The target was Hfq, a bacterial RNA-binding protein, and the binder was a nanobody. Its site on Hfq combined a helix-to-loop stretch with neighbouring strands and loops.

Target sequence: MMKNQINAQDQFLNKVRRDRSPVVVELTAGRKLEGVIHSFDNFCLILRSKGDELIYKHAISSITTGEKIELFEEK

Starting nanobody: EVQLVESGGGLVQPGGSLRLSCAASGRTSSIYYMGWFRQAPGKGRELVASILWANDDTYYPDSVEGRFTISRDNAKRMVYLQMNSLRAEDTAVYYCAAHVRRSNGYFTKYWGQGTQVTVSS

This is the structural model for those sequences.
């Protein structure tokens, strides 16, 4: 269990990206954006809606999906 | 409130084809995304096709790429999954899913009841 700890951020982002689950991205200034996460790296993500937006992770307050995300853990 | 009803499942031989349908009803004007998931016995649900309403962007995982095709009819609020070259490992309950934008700007995910697809030699 502890040897295989997985970054919760990566689990969340990969799950919504893999499932193409739409998300709402709330920026620290309070603005909300919606779309599907196309890709991400350590610093930013690409949010796709009608077009693509590059969003720097440091500007994000939260990312919300319409479903519960089951994080990977030892069974 | 959105209701999803799948149809078109059944028994088919390997190499065969099936077309699944998903009818959406209720407050469908705010549908943002629709997709097909499947769940084999003892496994979790996995996405097999999706379509984004804004630009008709489609996605397929490698396991079905080239064999499955999602399409939609906006006027009828219908989404279809054409499944070709079916294999035994495609046996599963297939669920239609939709993400609907709520008035507060967040999404709610709705599921259909599922339709059984059995591929048996």
């Amino acid at each position: 269990m502890m040897k295989n700890q997985i970054n919760a951020q990566d689990q969340f982002l990969n799950k919504v990206r893999r499932d193409r689950s739409p998300v709402v991205v709330e920026l620290t200034a309070g603005r909300k954006l919606e779309g599907v996460i196309h890709s991400f790296d350590n610093f930013c993500l690409i949010l796709r809606s009608k077009g693509d937006e590059l969003i720097y992770k440091h500007a994000i307050s939260s990312i919300t999906t319409g479903e519960k995300i089951e994080l990977f853990e030892e069974k | 409130e959105v209701q999803l009803v799948e149809s078109g499942g059944g028994l088919v031989q390997p190499g065969g084809s099936l077309r699944l349908s998903c009818a959406a009803s209720g407050r469908t004007s705010s549908i943002y995304y629709m997709g097909w998931f499947r769940q084999a016995p003892g496994k979790g649900r996995e996405l097999v096709a999706s379509i984004l309403w804004a630009n008709d962007d489609t996605y397929y995982p490698d396991s079905v790429e080239g064999r499955f095709t999602i399409s939609r009819d906006n006027a009828k609020r219908m989404v279809y999954l054409q499944m070709n070259s079916l294999r035994a490992e495609d046996t599963a309950v297939y669920y239609c899913a939709a993400h609907v934008r709520r008035s507060n700007g967040y999404f709610t995910k709705y599921w259909g009841q599922g339709t059984q697809v059995t591929v048996s030699s």

Numbering runs sequentially along each chain, without an antibody scheme. All structures and binding effects here were computed, and would need confirming by experiment.

At the start, the binder's CDR1, CDR2 and framework residues gathered around target D19, R20 and P22. CDR3 covered target P22, V24 and T64, with polar contacts to target K32, E34 and E67. Each candidate carried binder mutations on top of the baseline, meaning the best design up to then.

## Candidate 1: G105I

In this model, G105I appeared to leave the binder worse at binding Hfq. The CDR3 glycine had only grazed target V24 and E34, and the isoleucine variant could not be placed reliably. Glycine allows backbone shapes that a branched residue resists, which may have mattered here. The mutation was dropped.

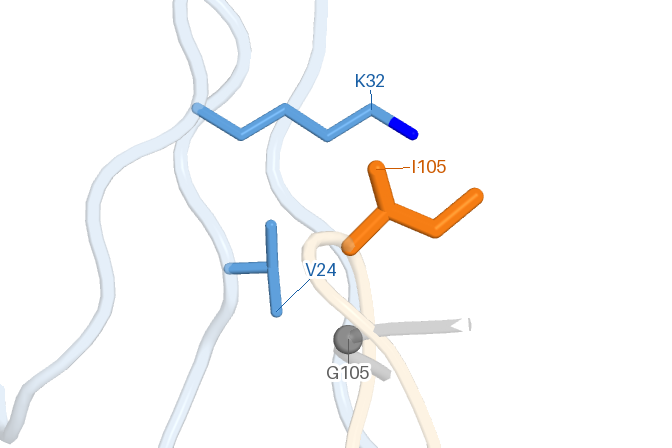
G105I laid onto the baseline pose near target V24 and K32, with the old residue gray, the new one orange and the target's residues blue. Here and below, any dashes link polar atoms that lie close in one sampled model; some don't hold up in repeat predictions, and the text doesn't count them.

## Candidate 2: F107I

After F107I, the binder was predicted to bind far more loosely. This CDR3 phenylalanine had rested against target P22, V24 and E34, and isoleucine gave no dependable pose. A flat ring plausibly covered the proline and valine better than a smaller, branched group could. F107 stayed.

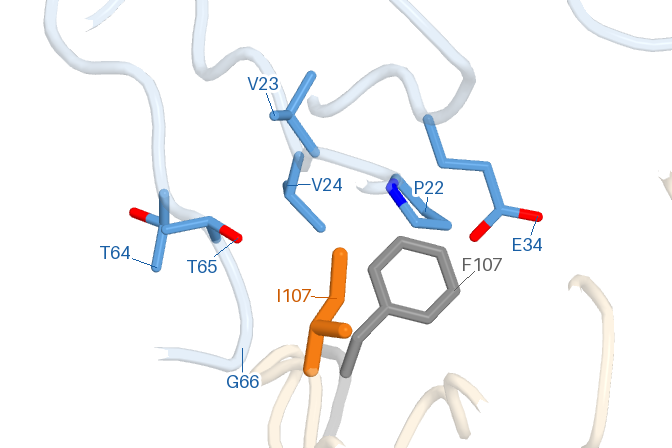
F107I laid onto the baseline pose, with target P22, V23, V24 and E34.

## Candidate 3: Y106W

For Y106W, the predicted binding call was weaker than the baseline. The CDR3 tyrosine had lain against target V24 and T64 while hydrogen bonding to target K32. Tryptophan, which left the pose uncertain, is bulkier and lacks the hydroxyl, so either difference could have been responsible. It was not kept.

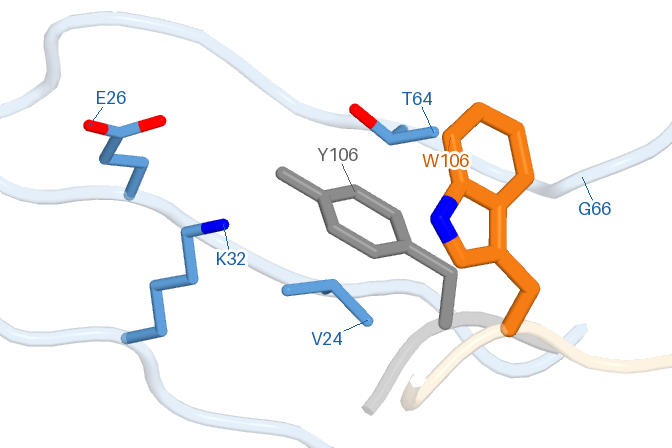
Y106W with target V24, K32 and T64.

## Candidate 4: Y106R

In the model, Y106R appeared to make the binder worse at binding. No reliable arrangement replaced the tyrosine's contacts with target V24, T64 and K32, and arginine would bring a positive charge near that lysine. Together with the tryptophan result, this suggested a preference for a modest ring with a polar tip. Y106 stayed.

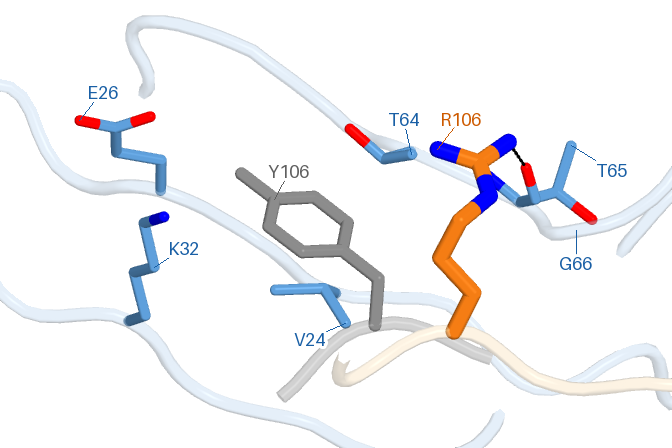
Y106R with target V24, E26, K32 and T64.

## Candidate 5: G105L

After G105L, the binder was expected to hold Hfq more loosely. The glycine's faint contact with target V24 and E34 again gave way to an uncertain pose. Leucine does not branch next to the backbone as isoleucine does, so bulk or lost flexibility seemed the shared problem. Glycine was retained.

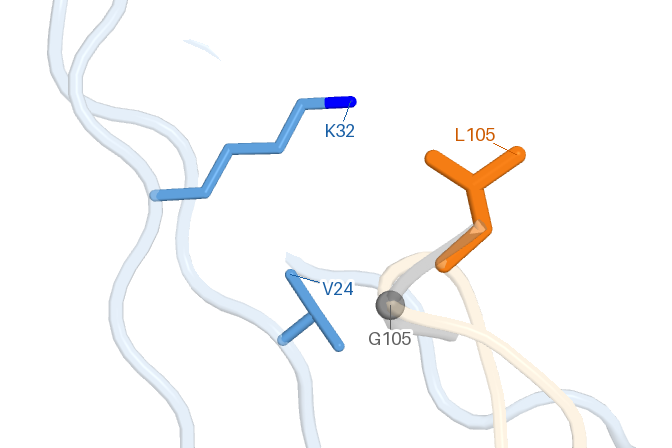
G105L with target V24 and K32.

## Candidate 6: S50A and F107S

With S50A and F107S, predicted binding was much weaker than the baseline's. Binder S50 in CDR2 had just brushed target R20, while F107 had covered target P22, V24 and E34. The variant had no trustworthy pose. Losing the ring was the natural suspect, but the pair could not be separated, and neither was kept.

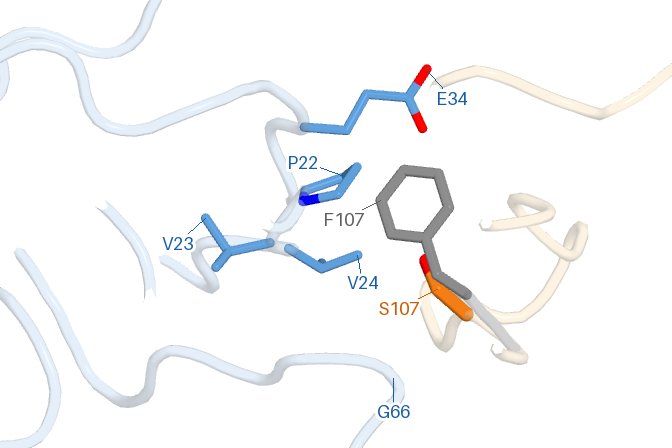
F107S laid onto the baseline pose, with target P22, V24 and E34.

## Candidate 7: K109Q

In this model, K109Q appeared to leave the binder far worse at binding. The CDR3 lysine had leaned against target E67 and formed a salt bridge with it; the glutamine variant could not be placed with confidence. Glutamine is polar but neutral, so the charge pairing probably mattered. K109 stayed.

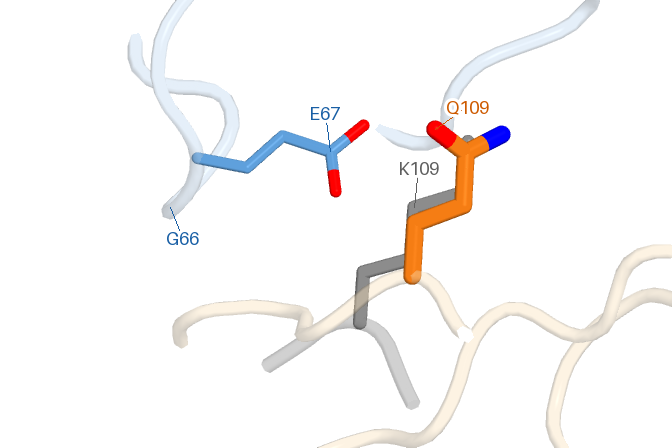
K109Q with target G66 and E67.

## Candidate 8: R102E

After R102E, the binder was predicted to bind tighter. Neither residue at this CDR3 position touched Hfq consistently, but binder K109 gained a backbone-to-backbone hydrogen bond with target G66. The charge reversal may have shifted how the loop sat, though that was only an inference. R102E entered the baseline.

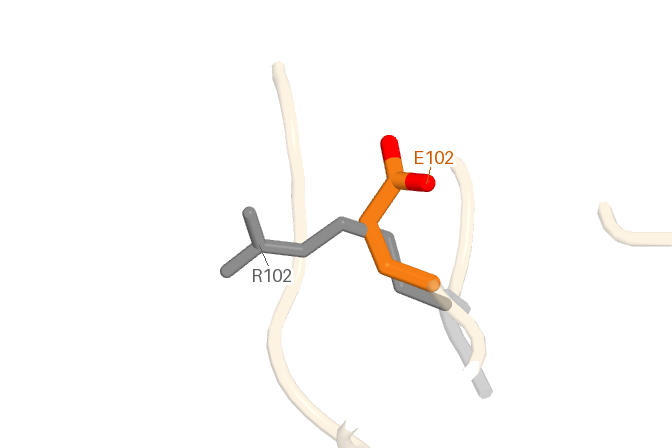
R102E, with no target residue close enough to be drawn.

## Candidate 9: F107Y

For F107Y, the computed call was much weaker binding. In the new baseline, the phenylalanine contacted target V23 as well as P22, V24 and E34. Tyrosine added only a hydroxyl, yet gave no reliable pose. Aromaticity alone was apparently insufficient, perhaps because the patch had no room for a polar tip. F107 was retained.

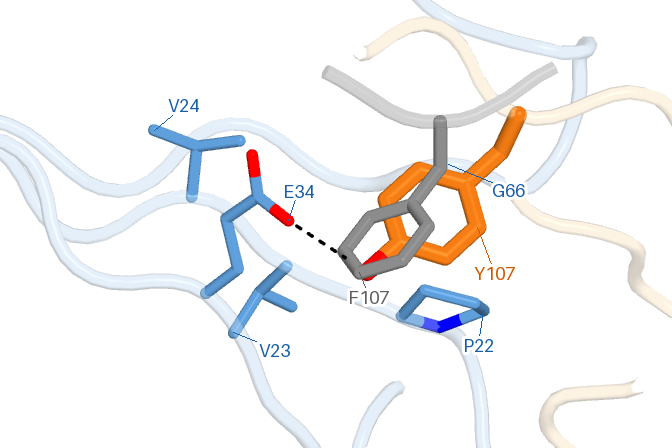
F107Y with target P22, V23, V24 and E34.

## Candidate 10: V100A

In the model, V100A appeared to make the binder better at binding Hfq. Neither valine nor alanine at this CDR3 position made lasting contact with the target, so the contacts did not explain the gain. V100A was carried forward alongside R102E.

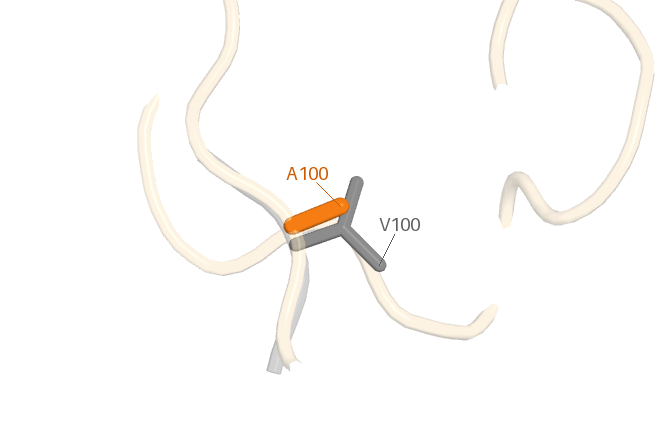
V100A, with no target residue near enough to be shown.

## Candidate 11: N55P and F107L

After N55P and F107L, the binder was expected to bind much more loosely. Binder N55 in CDR2 had hydrogen bonded to the backbone of target S49, and F107 had covered target P22, V23, V24 and E34. The variant's placement was uncertain. Proline cannot donate a hydrogen bond and leucine has no ring, so either could have contributed. Both were dropped.

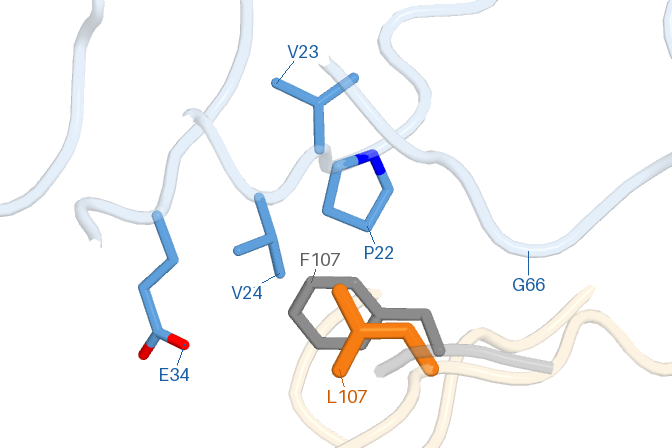
F107L laid onto the baseline pose, with target P22, V23, V24 and E34.

## Candidate 12: D57Y

With D57Y, predicted binding fell far below the baseline. The CDR2 aspartate had formed a salt bridge with target R48, and tyrosine produced no dependable pose. With target R20 also nearby, a small acid probably suited this positive corner better than a large neutral ring. D57 stayed.

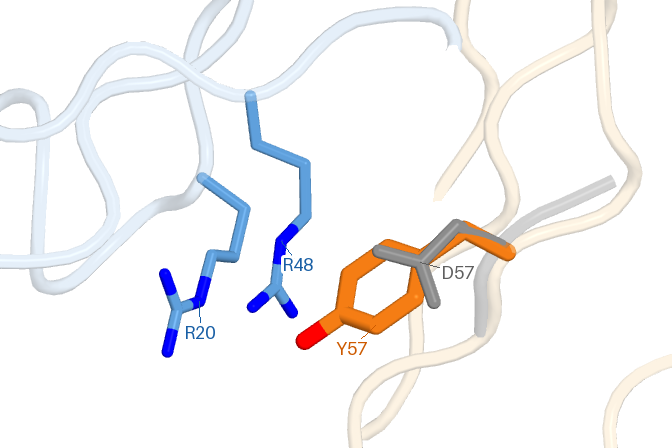
D57Y laid onto the baseline pose, with target R20 and R48.

## Candidate 13: H99L

In this model, H99L appeared to leave the binder much worse at binding. The CDR3 histidine had sat against target S21 and P22, whereas the leucine variant could not be positioned reliably. Histidine's compact, polar ring may have fitted beside the serine and proline in a way leucine could not. The mutation was discarded.

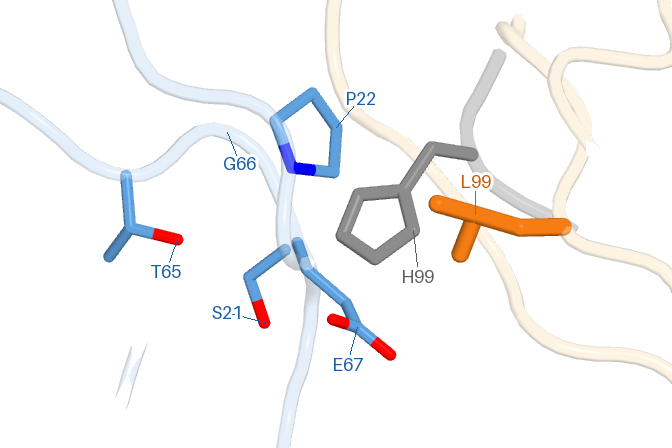
H99L with target S21, P22 and E67.

## Candidate 14: S50A and H99F

After S50A and H99F, the binder was predicted to bind far less tightly. Phenylalanine kept the histidine's contacts with target S21 and P22, while alanine lost the serine's light touch on target R20. In CDR2, binder L52 came away from target V36, and binder N55 lost its hydrogen bond to the target S49 backbone. Preserving the contacts at position 99 was therefore not enough, although neither mutation could be blamed alone. Neither was kept.

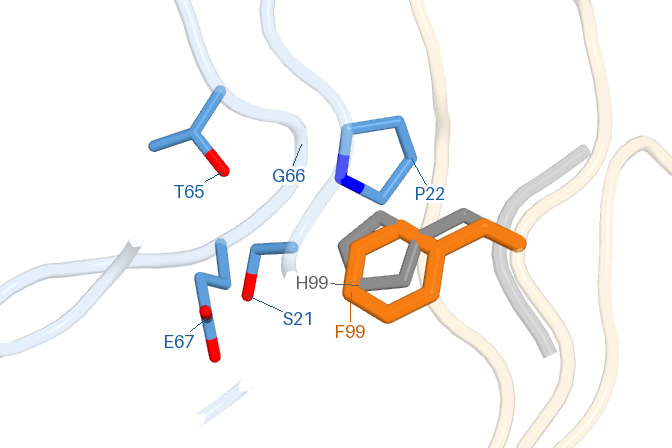
H99F with target S21, P22 and E67.

## Candidate 15: Y33L and A54I

For Y33L and A54I together, the predicted call was stronger binding than the baseline. In CDR1, the tyrosine had hydrogen bonded to the target D19 backbone and contacted target R20 and P22; leucine only skimmed target R20 and V36. In CDR2, alanine had hardly reached target K50, whereas isoleucine settled against it, plausibly along the lysine's hydrocarbon stem.

Elsewhere, binder Y32 gained contact with target G35, and binder S50 now lay against target R20 and hydrogen bonded to it. Binder L52 lost target V36, while binder K109 lost its backbone bond to target G66 and its packing against target E67, keeping the salt bridge. The rearrangement seemed a net benefit, but neither mutation could be credited separately. Both joined the baseline.

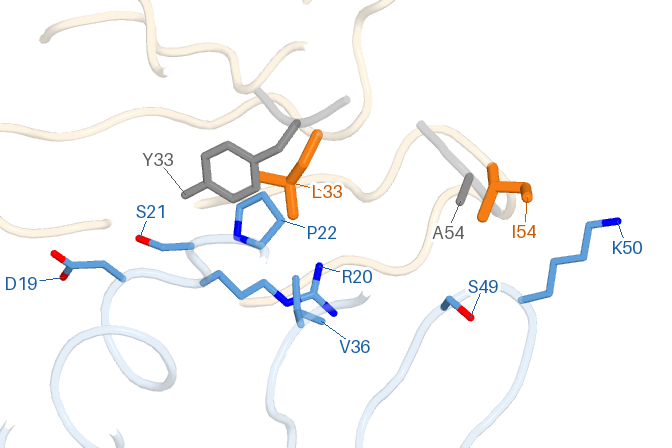
Y33L and A54I with target D19, R20, P22, V36 and K50.

## Candidate 16: S103P

In the model, S103P appeared to leave the binder no better or worse at binding. Neither serine nor proline engaged Hfq consistently, and this part of CDR3 seemed to tolerate a stiffer backbone. The baseline was unchanged.

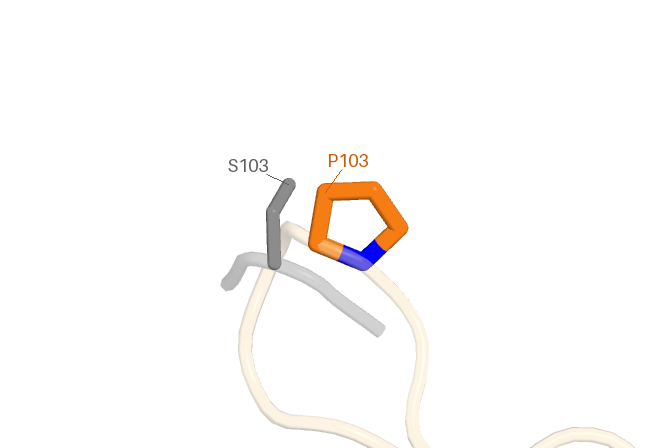
S103P, with no target residue close enough to be drawn.

## Candidate 17: W53V

After W53V, the binder was expected to bind about as before. Neither side chain at this CDR2 position held contact with the target, which probably explained why removing a large ring mattered so little. The baseline kept W53.

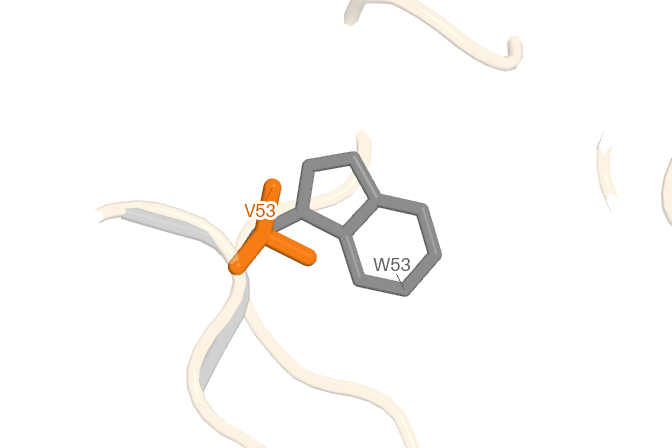
W53V, with no target residue near enough to be shown.

## Candidate 18: R101Y

For R101Y, the computed call was roughly unchanged binding. The CDR3 arginine's salt bridge with target E34 became a packing contact with the same residue, while binder Y106 lost its contact with target V24 and its hydrogen bond to target K32. The new ring may have offset those losses. R101 stayed.

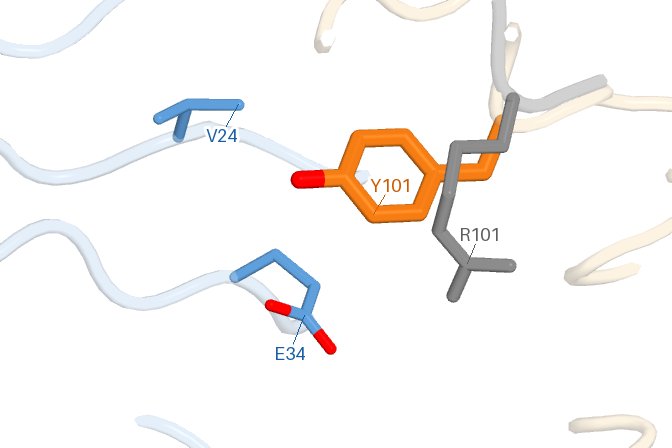
R101Y with target V24 and E34.

## The resulting design

The best design overall was candidate 15, carrying Y33L, A54I, V100A and R102E. It was predicted to bind far better than the starting nanobody, with moderate confidence in the modelled interface.

Final sequence: EVQLVESGGGLVQPGGSLRLSCAASGRTSSIYLMGWFRQAPGKGRELVASILWINDDTYYPDSVEGRFTISRDNAKRMVYLQMNSLRAEDTAVYYCAAHARESNGYFTKYWGQGTQVTVSS

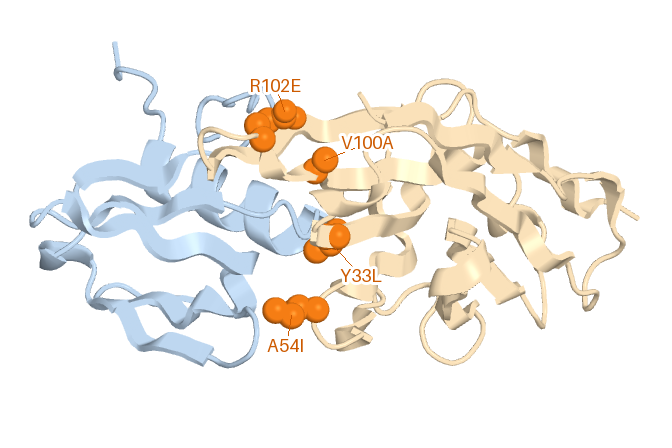
The whole final complex, with Hfq pale blue, the binder pale orange and the side chains that differ from the start as orange spheres.

## What Hfq wanted from a binder

The predictions favored a CDR3 with closely matched rings: phenylalanine at 107 over target P22, V24 and E34, tyrosine at 106 reaching target V24, T64 and K32, and histidine at 99 beside target S21 and P22. Glycine was preferred at binder position 105 over larger hydrophobic residues.

They also favored opposite charges, with binder K109 facing target E67 and binder D57 facing target R48 and, in the final model, R20. The bridge from binder R101 to target E34 appeared more replaceable.

Around that core, binder S50 and Y59 met target R20, framework F37 and L47 met target D19, and binder Y32 covered target P22 and G35. Binder L52, N55 and I54 lined target S49 and K50. The modelled gains came from the paired L33 and I54, and from A100 and E102, which had no consistent target contact of their own.

The predictions argued against swapping the CDR3 rings at 99, 106 and 107, even for similar residues, adding bulk at 105, or removing the charges at 57 and 109.